Nanobody design against a Triticum glutaredoxin domain-containing protein

Target, the glutaredoxin domain-containing protein: MVSSTNEVRRTVQERPVVVVGRPECCLAVVARHLLLRQGVNPAVLEVSYDADPATLVYALRSKDDNTKLVTDVAFPVVFVGGRLLGGLDRLITMHIAEELVPLLRQAGALWL

Starting nanobody (numbered sequentially, not by an antibody scheme): QVQLQESGGGLVQAGGSLRLSCTASGRTSSILLMGWFRQAPGKEREFVATVLWIDGFTDYADSVKGRFTISRDNAKNTVYLQMNSLKPEDTAVYYCAAIAIYSGRGRSASEYWGQGTQVTVSS

Co-folded model of the target and the binder:
Amino acid sequence: MVSSTNEVRRTVQERPVVVVGRPECCLAVVARHLLLRQGVNPAVLEVSYDADPATLVYALRSKDDNTKLVTDVAFPVVFVGGRLLGGLDRLITMHIAEELVPLLRQAGALWL
Amino acid sequence: QVQLQESGGGLVQAGGSLRLSCTASGRTSSILLMGWFRQAPGKEREFVATVLWIDGFTDYADSVKGRFTISRDNAKNTVYLQMNSLKPEDTAVYYCAAIAIYSGRGRSASEYWGQGTQVTVSS
């Protein structure tokens, strides 16, 4: 089921970890699998096939935020603690560096 | 860069079993994860099962839990899907997938797909 930008925004605000991808995106499955391995069950949302990840990320920024457009992002995009973490490459990098669990704990996705 | 060769599909009666295999070749040291997706006629491709290469951690779609088992042989770069208690709704083309990470900047993940193997479950 395809989620609207407003549904994505609400989920990012409500859930500690959100993975957003295109329908049938196997890389979103990888992101989910890596998070499950750490004991986190993320919200996984699908957006339109023709959605642009940079446009989506820009649309989700707060109204008070005048930050520049993020141009080097690809689906799946991962949000932790209501903030953009990045794409799958960022998630994998943090996993390999053993930095992912501390980030997840800081966001309230893991206990202790 | 990574090539995938599937085998083991075929025709089977409901309640039967099949075992699919998929062997990876090429730049296999970069493989993070392998798994299976399937596509039935007129339907979208769906996730079936995946295994993380480094530690063997597995994940399954709810529709196949308890009936299908994914396993790996790291020495042969091969993943298996044991499909038991097959139902007509399992009829689909099954695709092997691999996710590989290219070194250099430590970032890019690429997806690789096999050509698919037909599984047909008759009632």

None of these binders was made or tested, so all structures and binding effects are computed predictions.

1. The first round changed the nanobody's L to S at position 33, I to R at position 99 and G to R at position 106. Predicted binding was sharply reduced, and the start remained the working design. The variant could not be placed reliably on the target. Binder L33 had rested against target V30 and H33, and I99 against target L27 and V30. Polar replacements probably suit that greasy patch poorly, though no mutation was tried alone.

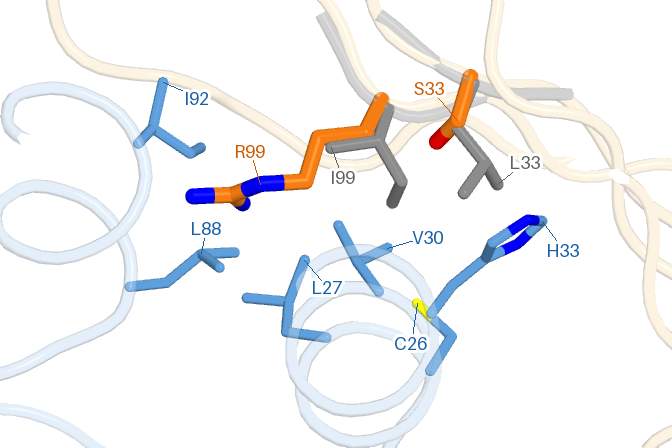
Mutations I to R at position 99 and L to S at position 33, laid onto the earlier pose near target L27, V30 and H33, with old side chains gray, new ones orange and target residues blue. These views use one predicted model apiece and draw its polar contacts as dashes; the text goes by what most predictions agree on, which may be fewer bonds.

2. T to P at position 50, in CDR2, was predicted to be harmless but no gain, so it was not kept. The threonine had hydrogen-bonded to target H33. Proline has no hydroxyl, and it lay against target V30 in a different pose, suggesting that the bond was dispensable.

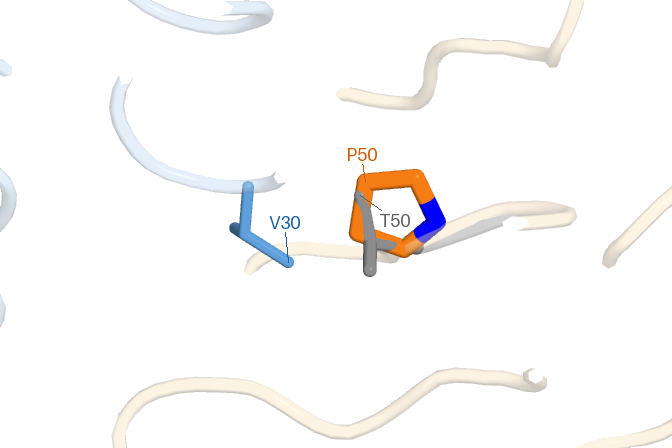
T to P at position 50 beside target V30, with the old binder laid onto the new pose.

3. With F to L at position 57, predicted binding was essentially unchanged, and F stayed. The phenylalanine had covered target H33, L36 and R37, with a backbone hydrogen bond to H33. Leucine retained only the R37 contact. The pose shifted, and new contacts, such as binder L52 against target I92, may have compensated.

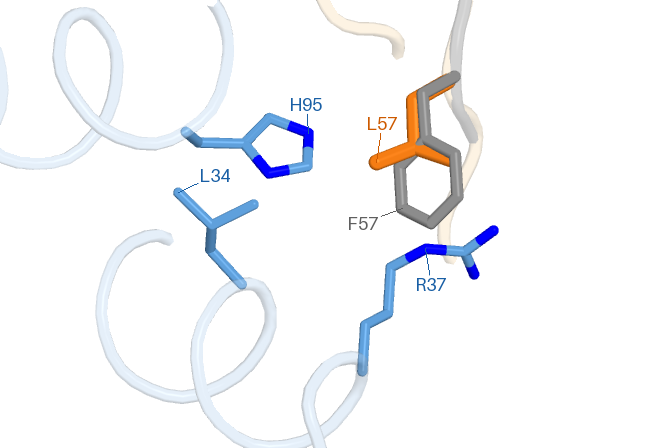
F to L at position 57 near target L34, R37 and H95, with the old binder laid onto the new pose.

4. Next came L to R at position 52, D to E at position 55 and I to F at position 101. The variant was much less likely to bind, by the model, and was dropped. It had no dependable pose. Binder L52 had touched target H33, L34 and R37, D55 had formed a salt bridge with R37, and I101 had met target I92. An arginine beside R37 could be repelled, but the other mutations may share the blame.

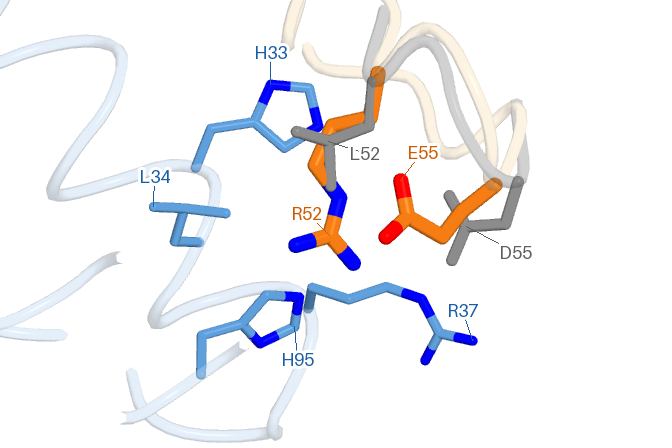
L to R at position 52 and D to E at position 55, laid onto the earlier pose near target H33, L34 and R37.

5. L to S at position 32, in CDR1, ranked about the same and was not adopted. Leucine had leaned on target I92, which the small serine only grazed. The pose shifted and binder I54 reached target I96, perhaps offsetting the loss.

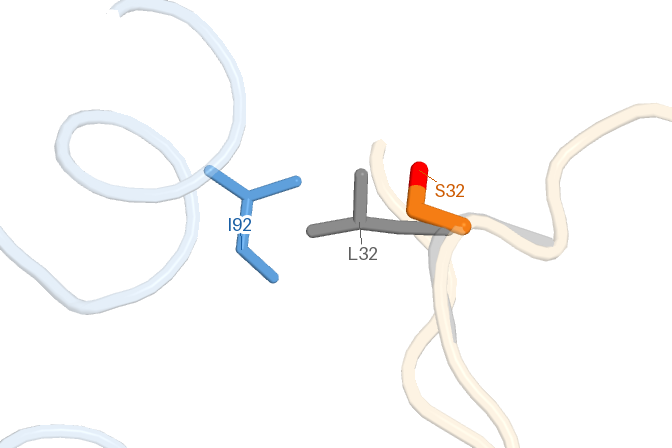
L to S at position 32 beside target I92, with the old binder laid onto the new pose.

6. This round combined L to W at position 32, L to W at position 33 and R to I at position 107. The modelled interaction got stronger, making this the working design. Binder W32 extended beyond target I92 to H95 and I96. W33 kept the contacts with target V30 and H33 and added a hydrogen bond to that histidine. In CDR3, R107 had hardly reached target D89, whereas I107 settled against target I92, T93 and I96. Burying more nonpolar surface probably helped, although the credit cannot be divided.

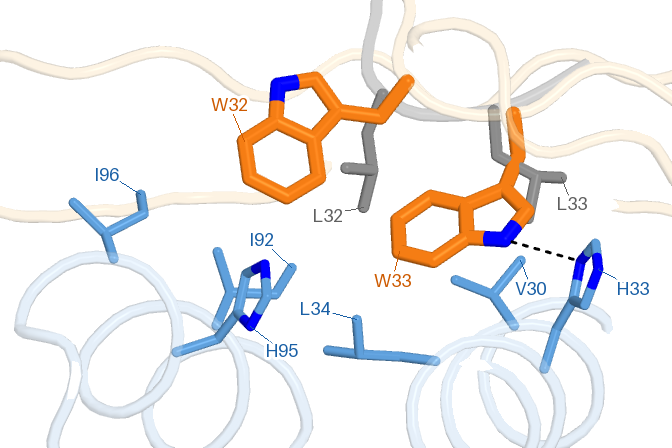
L to W at positions 32 and 33, with target V30, H33, I92, H95 and I96.

7. L to G at position 52 was predicted to be harmful, so leucine stayed. It had been lying against target R37, while glycine merely brushed target H33. Binder W32 also lost target H95. A side chain here probably helps by covering the aliphatic stem of R37.

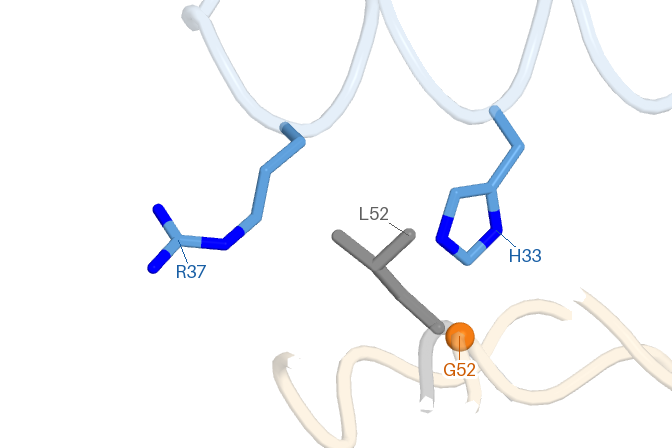
L to G at position 52, with target H33 and R37.

8. A to H at position 109, in CDR3, improved predicted binding and joined the working design. Alanine had scarcely reached target L88. Histidine lay against target L27 and L88 and hydrogen-bonded to D89. A ring with polar nitrogens seems well suited to a spot where leucines adjoin an acid. Binder W32 meanwhile traded target H95 and I96 for L34.

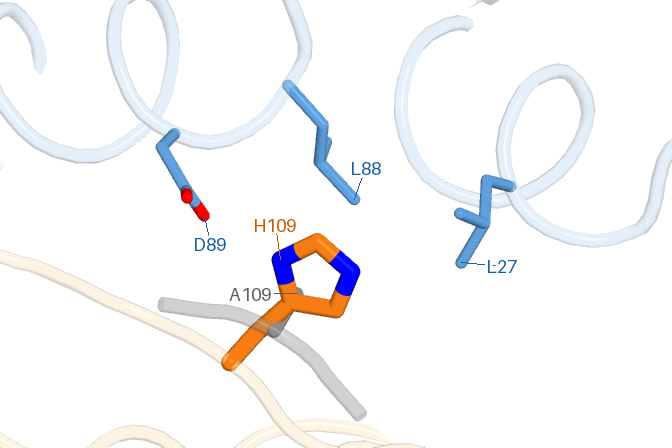
A to H at position 109, with target L27, L88 and D89.

9. After F to V at position 57, the modelled interaction got much weaker, and the mutation was discarded. The backbone hydrogen bond to target H33 survived, but the packing against H33, L36 and R37 disappeared. Binder W33 lost its hold on target H33 too. Valine is probably too short here, whereas the longer leucine had still reached R37 in an earlier background.

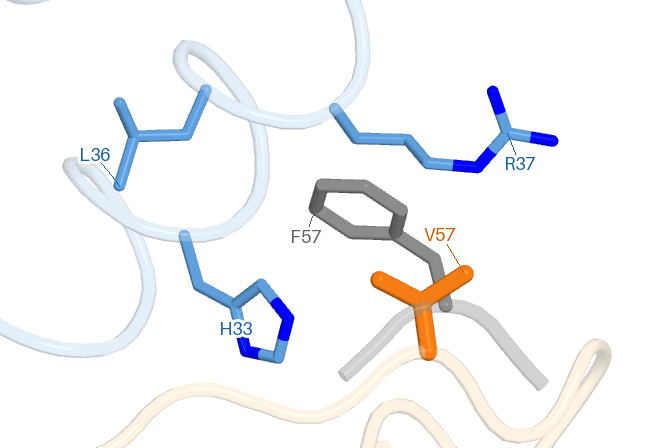
F to V at position 57, with target H33, L36 and R37.

10. I to M at position 99, H to N at position 109 and E to G at position 111 together ranked far worse, leaving the working design as it was. No trustworthy pose emerged. These CDR3 mutations altered the binder's contact with target V30, the ring beside target L27, L88 and D89, and a glancing contact with target C26 and L27. Which mattered most is unknown.

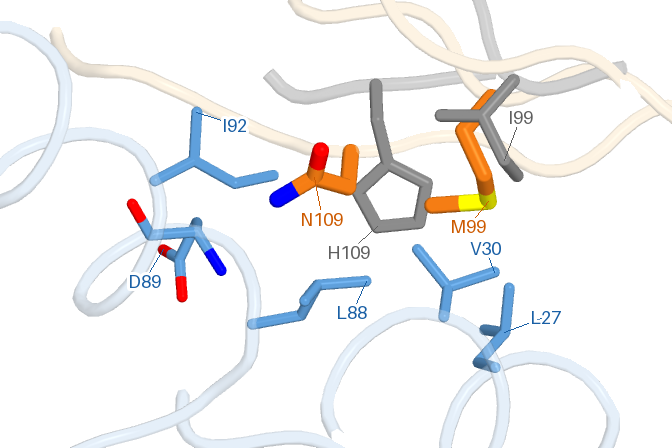
H to N at position 109 and I to M at position 99, with target L27, V30, L88 and D89.

11. V to G at position 51 reduced predicted binding and was set aside. Valine had only skimmed target H33, and glycine made no stable contact. However, binder T50 and F57 lost their hydrogen bonds to that histidine, and W33 no longer rested on it. The valine may support the residues around it.

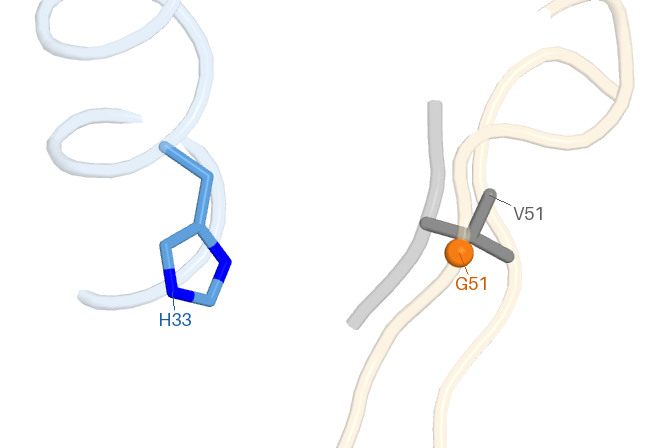
V to G at position 51, with target H33.

12. W to L at position 53, in CDR2, was predicted to be helpful and was carried forward. Neither residue touched the target consistently, so direct contacts do not explain the gain. Binder W32 returned from target L34 to H95 and I96, and W33 gained target I92, while T50 lost its hydrogen bond to target H33. The smaller residue may have let CDR1 settle differently.

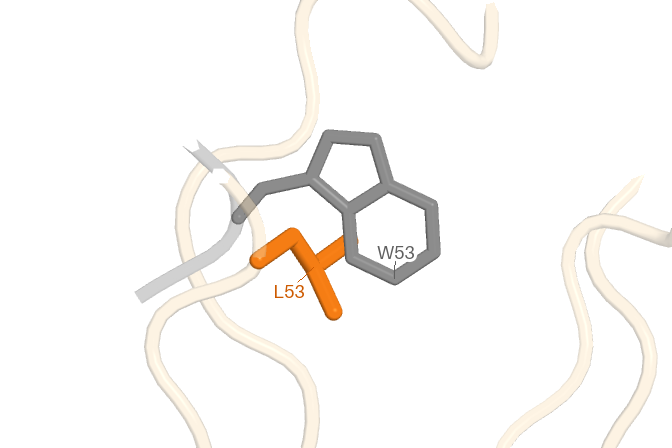
W to L at position 53, with no target residue close enough to be drawn.

13. Changing V to F at position 51, D to L at position 55 and H to F at position 109 left the binder far less likely to bind, by the model. None was kept. Binder F51 made no lasting contact, and L55 still touched target R37 but could not form the salt bridge. F109 lay against target L88, D89 and I92, without the L27 contact or the hydrogen bond to D89. Losing these polar pairings plausibly hurt, though neither loss was isolated.

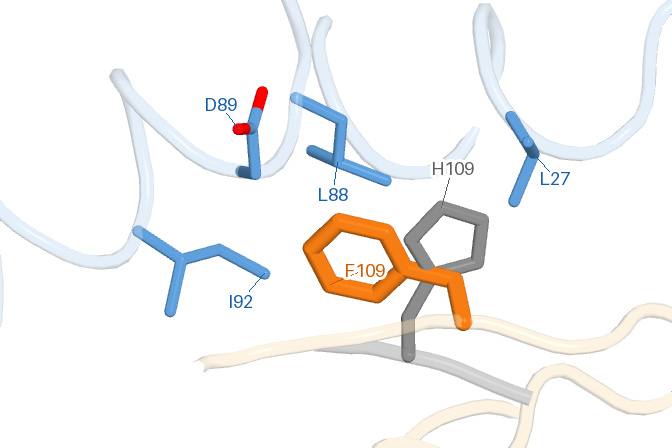
H to F at position 109, with target L27, L88, D89 and I92.

14. The combination of W to Q at position 32, D to P at position 59 and I to S at position 101 was predicted to be very harmful and was rejected. Binder Q32 kept target I92 but not H95 or I96. P59 touched target H33 but gave up the aspartate's salt bridge with target R32, and S101 fell away from I92. The pose shifted, probably reflecting the combined loss of nonpolar cover and charge pairing.

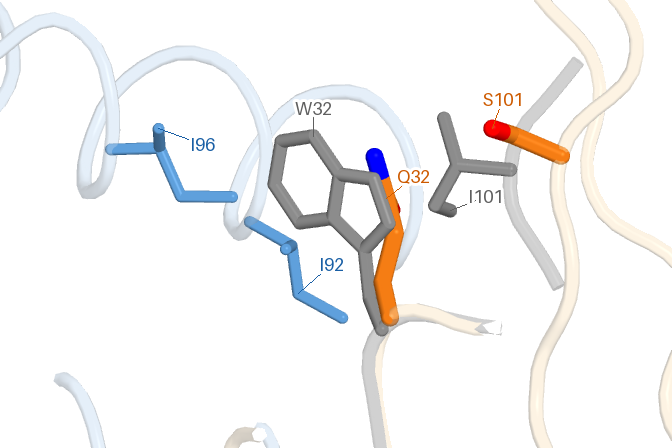
W to Q at position 32 and I to S at position 101 near target I92 and I96, with the old binder laid onto the new pose.

15. T replaced F at position 57, and the variant ranked worse, so phenylalanine remained. Threonine kept the backbone hydrogen bond to target H33 and added another through its side chain, but lost the packing on H33, L36 and R37. The added bond apparently could not make up for the ring.

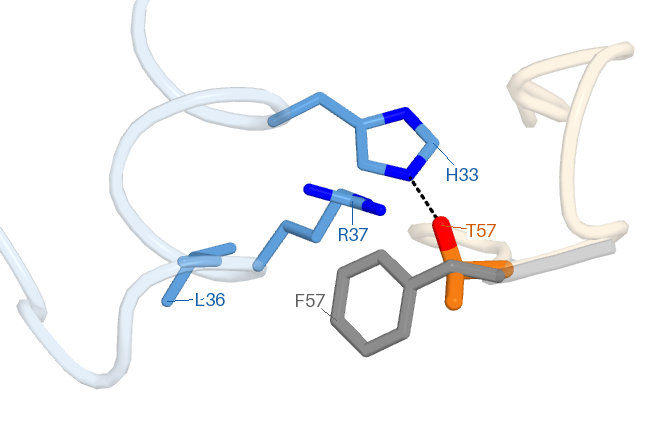
F to T at position 57, with target H33, L36 and R37.

16. With W to Y at position 32, F to S at position 57 and I to M at position 101, predicted binding was greatly reduced, and the working design stood. Binder Y32 and M101 both touched target I92, but the tyrosine missed H95 and I96. S57 hydrogen-bonded to target H33 and touched R37, yet left L36 uncovered. Binder W33 also lost its packing on target H33 and I92. Shrinking both aromatic side chains may have been responsible.

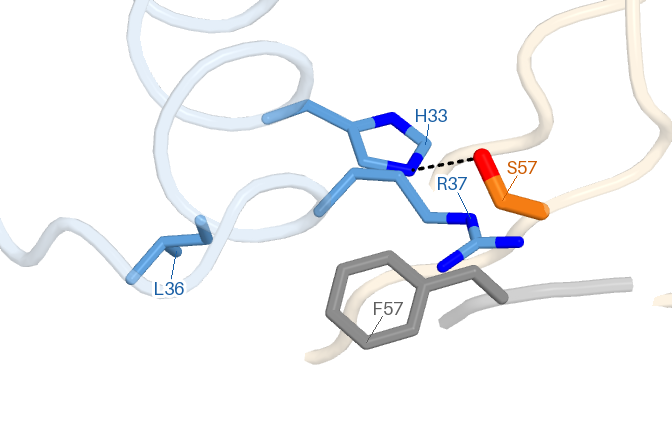
F to S at position 57, with target H33, L36 and R37.

The best design came from round 12 and carried W32, W33, L53, I107 and H109. It ranked far better than the start, with a confidently predicted interface.

Final sequence: QVQLQESGGGLVQAGGSLRLSCTASGRTSSIWWMGWFRQAPGKEREFVATVLLIDGFTDYADSVKGRFTISRDNAKNTVYLQMNSLKPEDTAVYYCAAIAIYSGRGISHSEYWGQGTQVTVSS

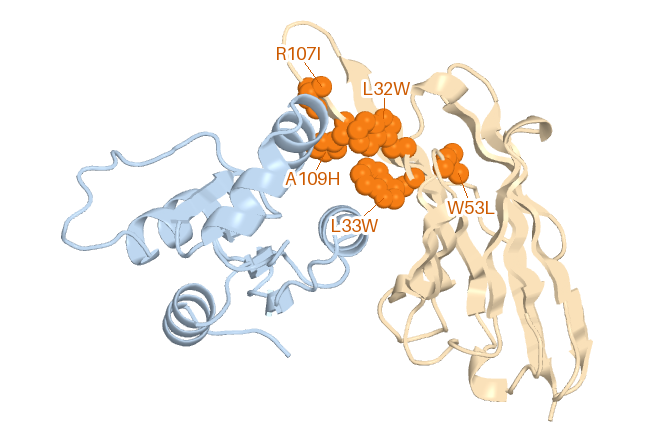
The final complex, with the target pale blue, the binder pale orange and side chains that differ from the start as orange spheres.

The predictions favor broad nonpolar cover of this target's helices. Binder W32, I101 and I107 share the patch around target I92 and I96, while W33 and I99 cover target V30. Framework F37, F47 and W113 cover target C26 and V29, though they were never varied. Position 57 is best served by an aromatic ring spanning target H33, L36 and R37, and position 52 by a nonpolar side chain against R37.

Among polar contacts, the predictions favor histidine at binder position 109, facing target D89. They also support keeping D55 and D59 opposite target R37 and R32, although these acids were only changed in combinations. Away from direct contact, leucine was preferred to tryptophan at position 53. The changes to avoid are short side chains at 57, glycine at 51 or 52 and, more tentatively, polar residues in place of the nonpolar contacts at 33, 99 and 101.